# Designing a minibinder for a bacterial YcfA family protein

The surface covered by the binder on the target, a bacterial YcfA family protein, comprised a helix, the neighbouring strands and nearby loops. It mixed nonpolar side chains with polar and charged ones, many of them basic.

Target sequence: MSAKPGIFSGRELVKIFQKMGYEKVSQRGSHIKLRNNETESVIIIPDHKEVDRWTLKTILRQAEISENELGKYL

Starting minibinder, 83 residues: MTKKEKYLNQIIDIAAEMMRKYDDDDSLLLGVVDIVSDLPKGNGDKEEILERLKRLFKQAPGSDKGELVKKFKELVEKFLEED

Predicted structure:
């Protein structure tokens, strides 16, 4: 099925982070900027069909969450 | 485990710190994300990446921001030197 962790499109990541309370605040080219209004954390997600592993790690560190925590919102 | 992977983890940590501290500097954030995205590809154009780093450093005036960009640049250079 589609529950493989670590292989996400940018659009899938946006939807996942929106479930966590992030809102889209701007987009510059293929880069979508999201902000969590409670924590004031900001992340940037590339709108690619496959977001590579290291870019995903950077996004998770910006959000201060683990891959395990990300998995709860799939 | 590998030296390249160790540097890449440190690069990611510094990148995240810059993004948290300077979240209103879109040029900085975009430049950092582009470099982080390109490094793991084993990619080819080391000279282009170094030129991007040079531009990023010039865009970051002021002591605190410049120091983080300098640290990011140093780590990326170490990553690129590892085969």
């Amino acid at each position: 099925m589609s529950a493989k962790p670590g292989i996400f499109s940018g659009r899938e990541l946006v939807k996942i982070f929106q479930k966590m309370g992030y809102e889209k605040v701007s987009q510059r080219g293929s880069h979508i900027k999201l902000r969590n209004n409670e924590t004031e954390s900001v992340i940037i997600i590339p709108d690619h069909k496959e977001v590579d592993r290291w870019t995903l790690k950077t996004i998770l560190r910006q959000a201060e969450i683990s891959e395990n925590e990300l998995g709860k919102y799939l | 485990m590998t030296k390249k992977e160790k540097y890449l983890n440190q690069i990611i940590d510094i990148a995240a710190e810059m993004m948290r501290k300077y979240d209103d500097d879109d040029s900085l954030l975009l430049g950092v994300v582009d470099i982080v995205s390109d490094l793991p590809k084993g990619n080819g154009d080391k000279e282009e990446i170094l030129e991007r780093l040079k531009r990023l450093f010039k865009q970051a005036p002021g002591s605190d921001k410049g120091e983080l960009v300098k640290k990011f640049k140093e780590l990326v250079e170490k990553f690129l030197e590892e085969d």

All structures and binding outcomes here came from computation, and none was measured. Each round mutated the reference, meaning the best design up to that point. The first reference was the starting design, which the model could not place reliably on the target. Mutations always refer to the binder.

## 1. N9Q and P40M

The pair N9Q, in helix 1, and P40M, in helix 2, ranked lower than the reference. One lengthened an amide and the other replaced a rigid proline with a flexible chain. Neither design had a dependable pose, so contacts could not explain the result.

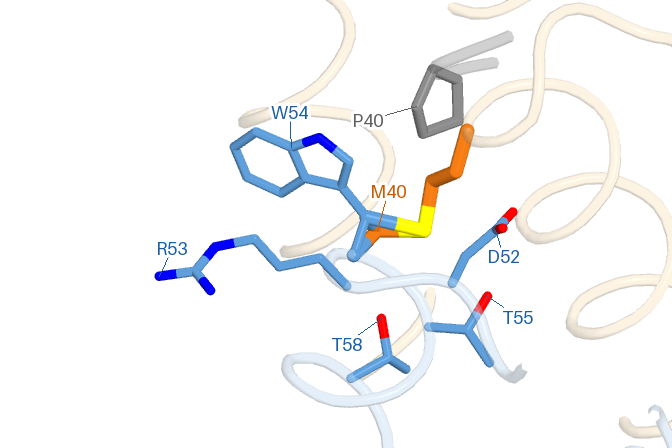
P40M, with the old side chain in gray, the new one in orange, and target Asp52, Arg53, Trp54, Thr55 and Thr58 in blue. Here and below, any dashes link polar atoms that lie close in one sampled model; the description keeps to bonds found in a majority of the models.

## 2. L29E

L29E, in helix 2, scored about level with the reference and was not kept. Exchanging a hydrocarbon for a carboxylate left the binder's placement unresolved.

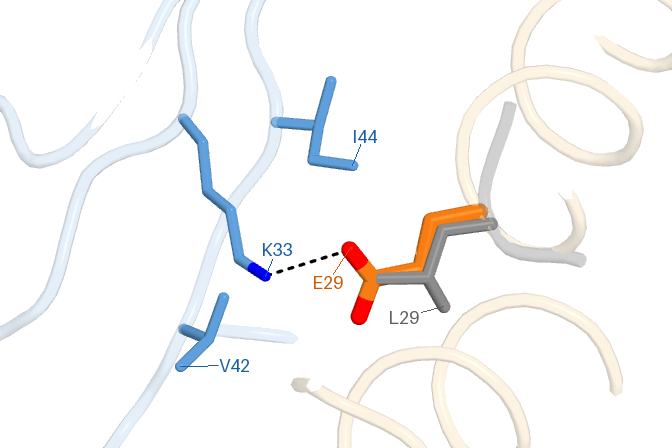
L29E with target Lys33, Val42 and Ile44.

## 3. I12F and A16E

For I12F with A16E, the predicted effect was negative. Helix 1 acquired an aromatic ring and a negative charge one turn apart, but no reliable complex emerged, and their effects could not be separated.

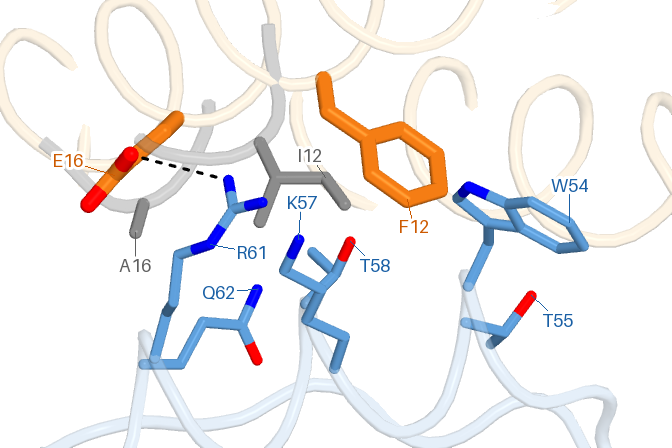
I12F and A16E with target Trp54, Lys57, Thr58, Arg61 and Gln62.

## 4. L8F

L8F made the design less likely to bind, by the model. It put a larger, flatter side chain on helix 1, but the pose stayed too uncertain to suggest a cause.

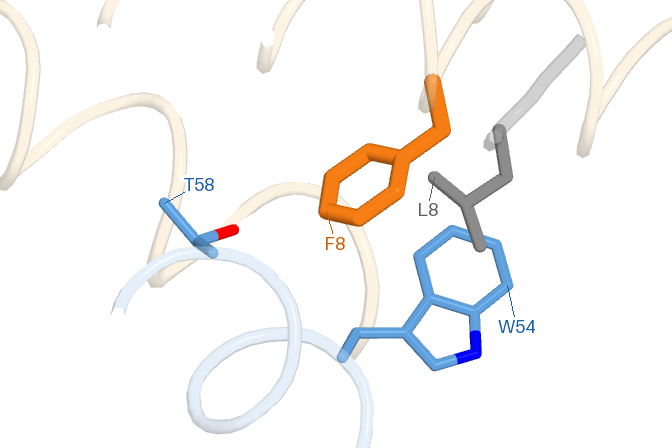
L8F with target Trp54 and Thr58.

## 5. V33M

With V33M in helix 2, the design was expected to be a far stronger binder, and it became the reference. A well-defined complex appeared, with Met33 resting against target His31 and Ile44 on the strands and Thr58 on the helix. Methionine is longer and more flexible than valine, and that reach probably let it bridge these parts of the surface.

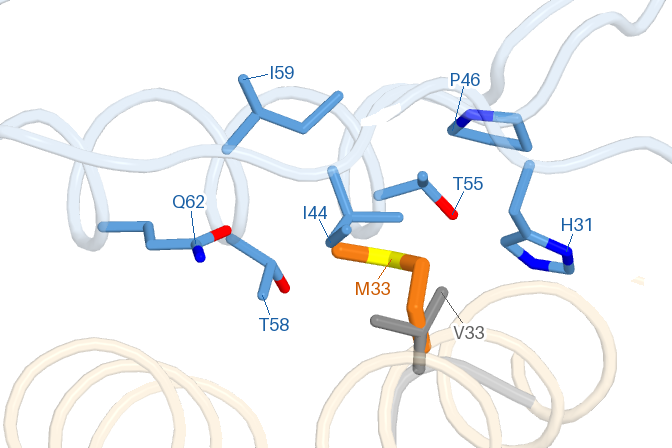
V33M among target residues including His31, Ile44, Pro46 and Thr58.

## 6. N9H and L30I

Together, N9H in helix 1 and L30I in helix 2 scored far above the reference, and both were carried forward. Like the asparagine before it, His9 lay against target Trp54 and hydrogen-bonded to target Arg61 through both backbone and side chain. Ile30 retained leucine's contacts with target Arg28 and His31.

New hydrogen bonds appeared elsewhere, from binder Asp34 to target His31 and from binder Ser37 to target Thr55. The altered shapes may have seated helix 2 better, although neither mutation could be credited alone.

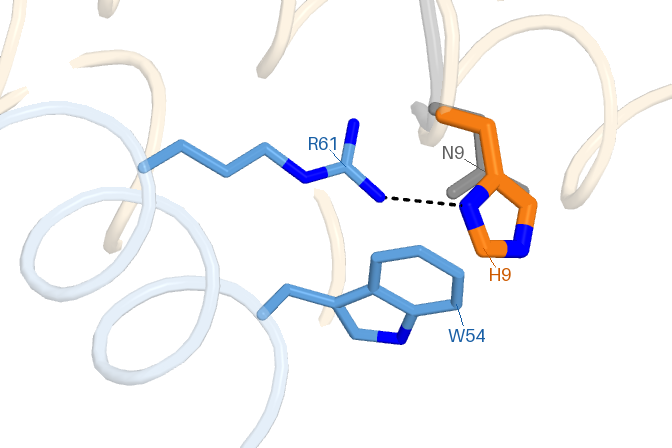
N9H with target Trp54 and Arg61.

## 7. L8Q and A16Q

L8Q and A16Q, both in helix 1, ranked far lower than the reference. Leu8 had leaned on target Trp54 and Ala16 on target Arg61, whereas the mutant had no trustworthy pose. A polar amide may have been a poor partner for the tryptophan ring, or too large for alanine's space.

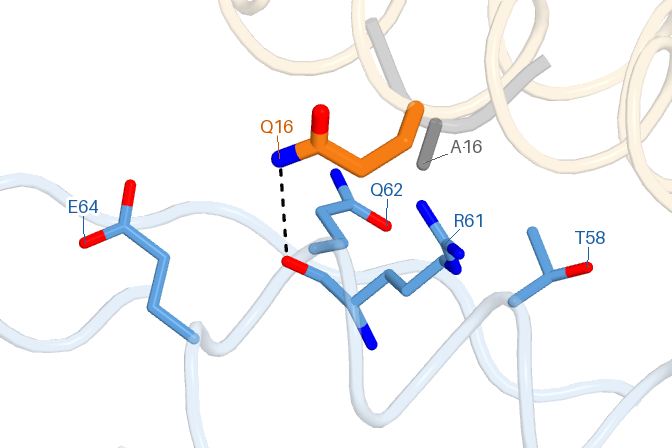
A16Q with target Thr58, Arg61, Gln62 and Glu64.

## 8. D13N

The predicted effect of D13N, in helix 1, was neutral, and the reference stood. Asp13's salt bridge with target Arg61 became a hydrogen bond, while contact with target Asp52 passed from binder Lys41 to Pro40. An uncharged polar partner for the arginine apparently sufficed.

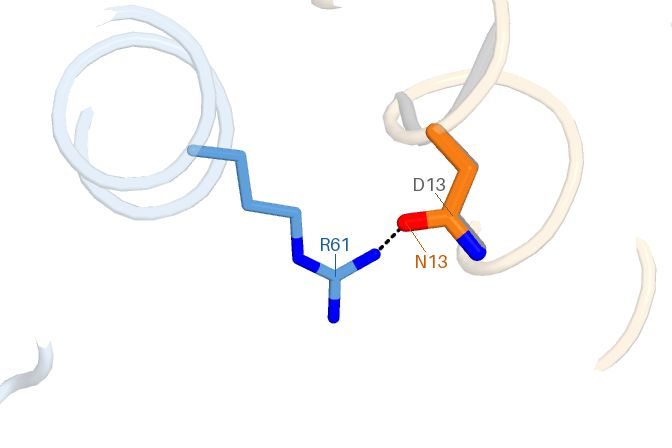
D13N with target Arg61.

## 9. R20D

R20D, in helix 1, gave a design expected to be a far weaker binder. Arg20 had hydrogen-bonded to the backbone of target Arg61, lain against target Gln62 and Glu64, and formed a salt bridge with that glutamate. The mutant could no longer be placed with confidence. Aspartate probably fell short of these partners while bringing a like charge near Glu64.

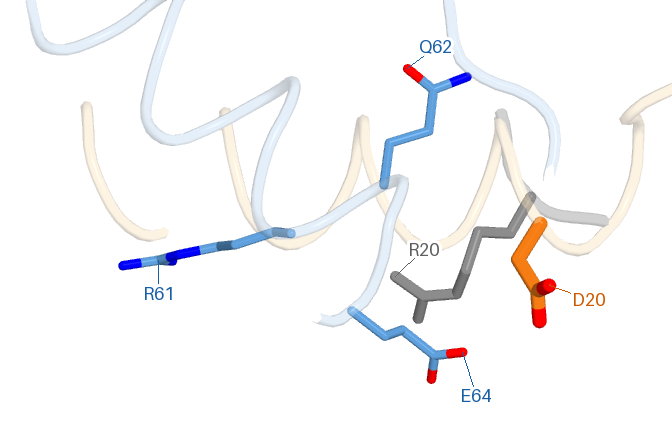
R20D, laid onto the earlier design's pose, with target Arg61, Gln62 and Glu64.

## 10. A15L

A15L, in helix 1, scored below the reference. Ala15 had only grazed target Thr58, and leucine merely brushed Thr58 and Gln62. Binder Met19 and Met33 gained contacts with target Ile44 and Ile59, respectively, and binder Asp23 formed a salt bridge with target Arg35. However, binder His9 lost its hold on target Trp54 and Arg61, suggesting that the added bulk shifted the helix unfavorably.

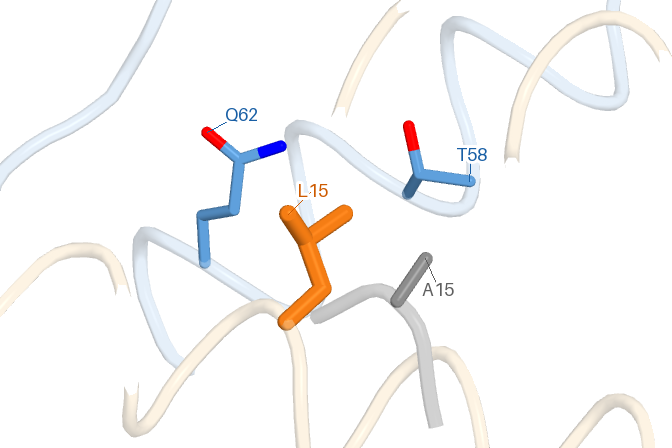
A15L with target Thr58 and Gln62.

## 11. I12V

I12V, in helix 1, ranked about even with the reference and was not adopted. The smaller branched side chain still met target Trp54, Lys57, Thr58 and Arg61, which probably explained the tolerance. Binder His9 lost its side-chain hydrogen bond, and binder Leu29 and Lys41 lost contact with target Lys33 and Asp52, respectively, at no evident cost.

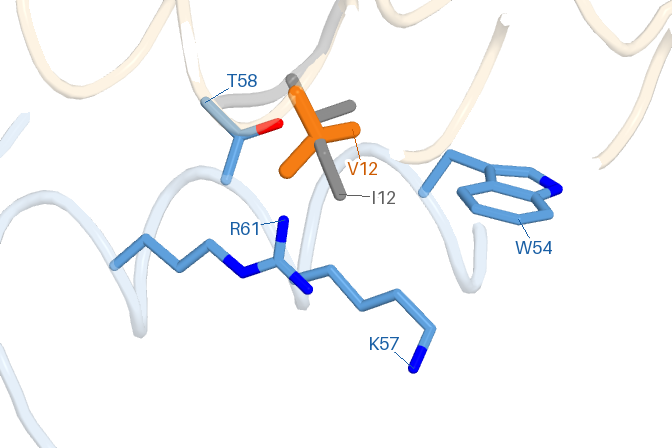
I12V with target Trp54, Lys57, Thr58 and Arg61.

## 12. D13T and K41N

With D13T in helix 1 and K41N in helix 2, the design was about as likely to bind, by the model, and neither was retained. Thr13 replaced the salt bridge to target Arg61 with a hydrogen bond, as asparagine had. Asn41 scarcely reached target Asp52, against which lysine had packed, and binder His9 lost its side-chain hydrogen bond. Neither binder charge seemed essential.

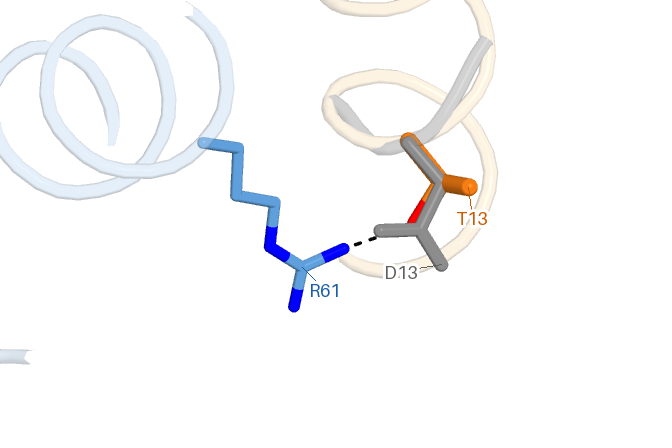
D13T with target Arg61.

## 13. M33Q

M33Q scored on a par with the reference, so methionine stayed. In the reference, Met33 contacted target Ile44, Pro46 and Thr58. Gln33 instead lay against Ile44 and Thr55 and hydrogen-bonded to the Ile44 backbone. Among other adjustments, target Arg28 traded a salt bridge with binder Asp26 for a hydrogen bond with binder Ser27. Glutamine resembles methionine in length and flexibility, so reach may have mattered more than nonpolar character.

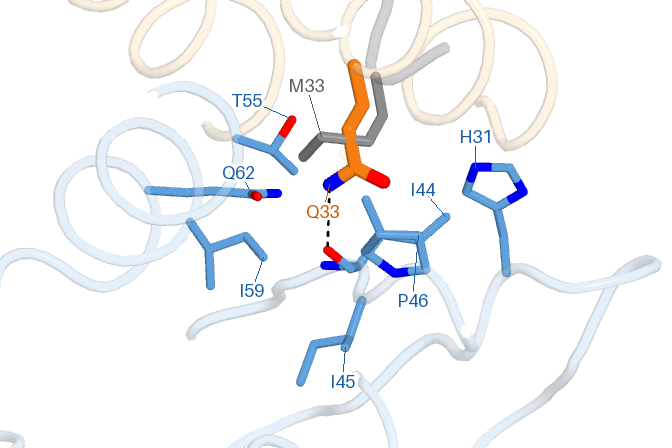
M33Q among target residues including His31, Ile44, Pro46 and Thr55.

## 14. L29M and M33W

For L29M with M33W, the predicted effect was strongly negative. Leu29 had packed against target Lys33 and Ile44, whereas Met29 only skimmed these and Val42. Trp33 contacted target Ile44 and Gln62 and hydrogen-bonded to the Ile44 backbone.

On helix 1, His9 lost its packing on target Trp54 and its backbone hydrogen bond to target Arg61, and Ile12 parted from target Lys57. The bulky indole may have displaced the binder, though the looser fit of Met29 could also have contributed.

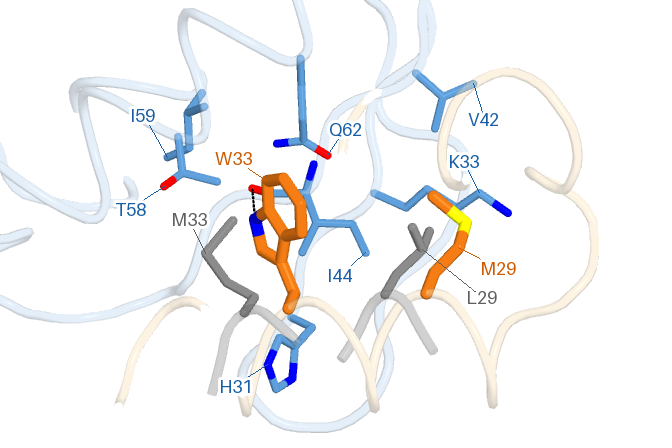
M33W and L29M among target residues including Lys33, Val42, Ile44 and Gln62.

## 15. L8Y

L8Y left the design far less likely to bind, by the model. Tyrosine still touched target Trp54, but neighbouring binder His9 lost its contacts with both Trp54 and Arg61. The larger side chain plausibly pushed this end of helix 1 away, consistent with the decline for phenylalanine in round 4.

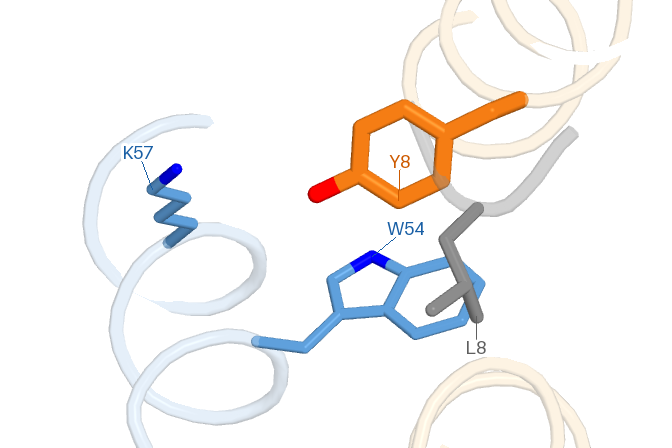
L8Y with target Trp54 and Lys57.

## 16. L8W and L29Y

The combination of L8W and L29Y ranked far lower than the reference. Leu8 had met target Trp54, and Leu29 target Lys33 and Ile44, but with rings at both positions the model found no convincing arrangement. Crowding at either site was a possible cause.

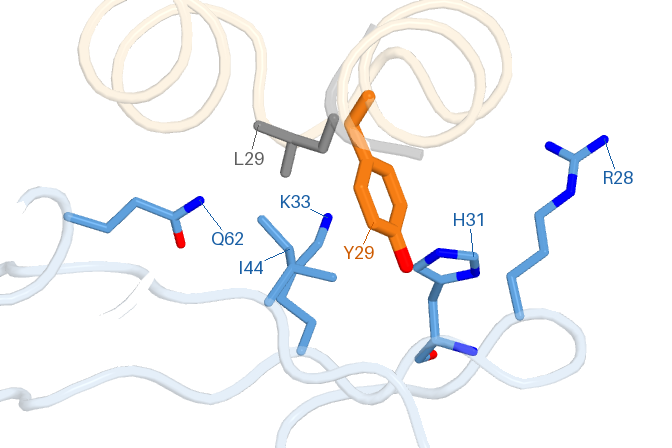
L29Y with target Arg28, His31, Lys33, Ile44 and Gln62.

## 17. L8Y and D23N

L8Y paired with the loop mutation D23N scored far below the reference. Asn23 preserved aspartate's backbone hydrogen bond to target Lys33 and its packing on target Val42, and binder Ser27 gained a hydrogen bond to target Arg28. Tyr8 remained on target Trp54, but binder His9 again disengaged. Given round 15, tyrosine was probably enough to explain the drop.

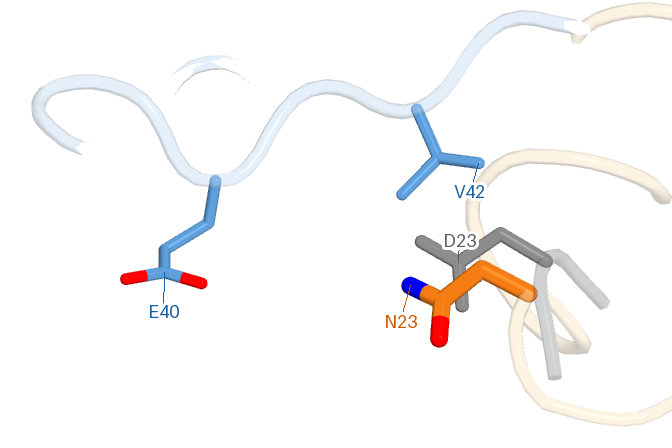
D23N with target Glu40 and Val42.

## 18. I12V and S37V

The design carrying I12V and S37V was expected to be a weaker binder. On helix 2, Val37 touched target Thr55 but lacked the hydroxyl for serine's hydrogen bond. Val12 kept only target Trp54 and Arg61, and binder His9 lost both. New contacts from binder Met19 and Asp23 evidently did not compensate. Since I12V alone had been neutral, the result implicated S37V or the combination.

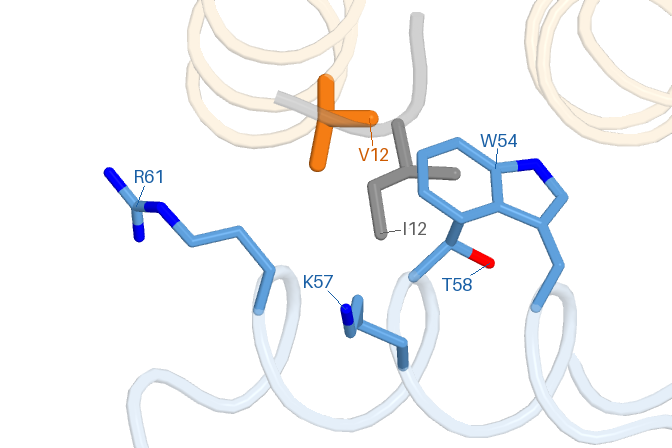
I12V with target Trp54, Lys57, Thr58 and Arg61.

## The resulting design

The best design was that of round 6, carrying N9H, L30I and V33M. It ranked far higher than the start and had a confidently predicted interface.

Final sequence: MTKKEKYLHQIIDIAAEMMRKYDDDDSLLIGVMDIVSDLPKGNGDKEEILERLKRLFKQAPGSDKGELVKKFKELVEKFLEED

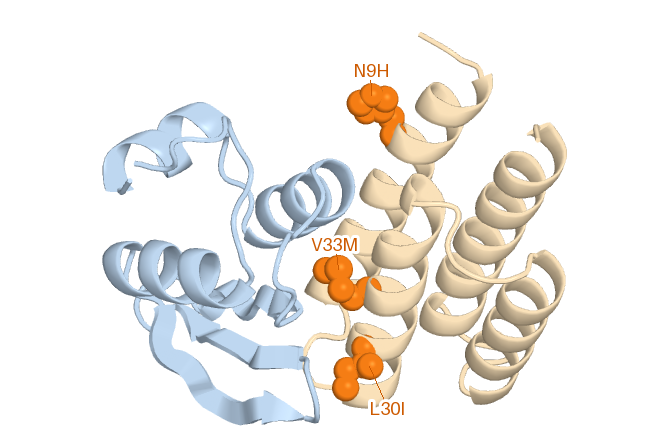
The whole final complex, with the target in pale blue, the binder in pale orange and the side chains that differ from the start as orange spheres.

## What this target wants from a binder

Along the target helix, the predictions favored aliphatic side chains on binder helix 1: leucine at position 8 against target Trp54, and isoleucine or valine at 12 among target Trp54, Lys57, Thr58 and Arg61. Binder His9 supplied further packing and a backbone hydrogen bond whose loss repeatedly accompanied lower rankings, whereas its side-chain bond appeared dispensable. Position 13 accepted charged or neutral polar partners for target Arg61, and position 20 favored arginine facing target Glu64.

On helix 2, the predictions favored a long, flexible side chain at position 33, either methionine or glutamine, over target Ile44. The best design supported it with Leu29 and Ile30 against the strands, Asp26 pairing with target Arg28 and Lys33, and Asp34 and Ser37 hydrogen-bonding to target His31 and Thr55.

The predictions disfavored aromatic rings at binder position 8, leucine at 15 and charge reversal at 20. Larger residues at 16, rings at 29 or 33, and loss of the hydroxyl at 37 also looked unfavorable, although that evidence came only from paired mutations.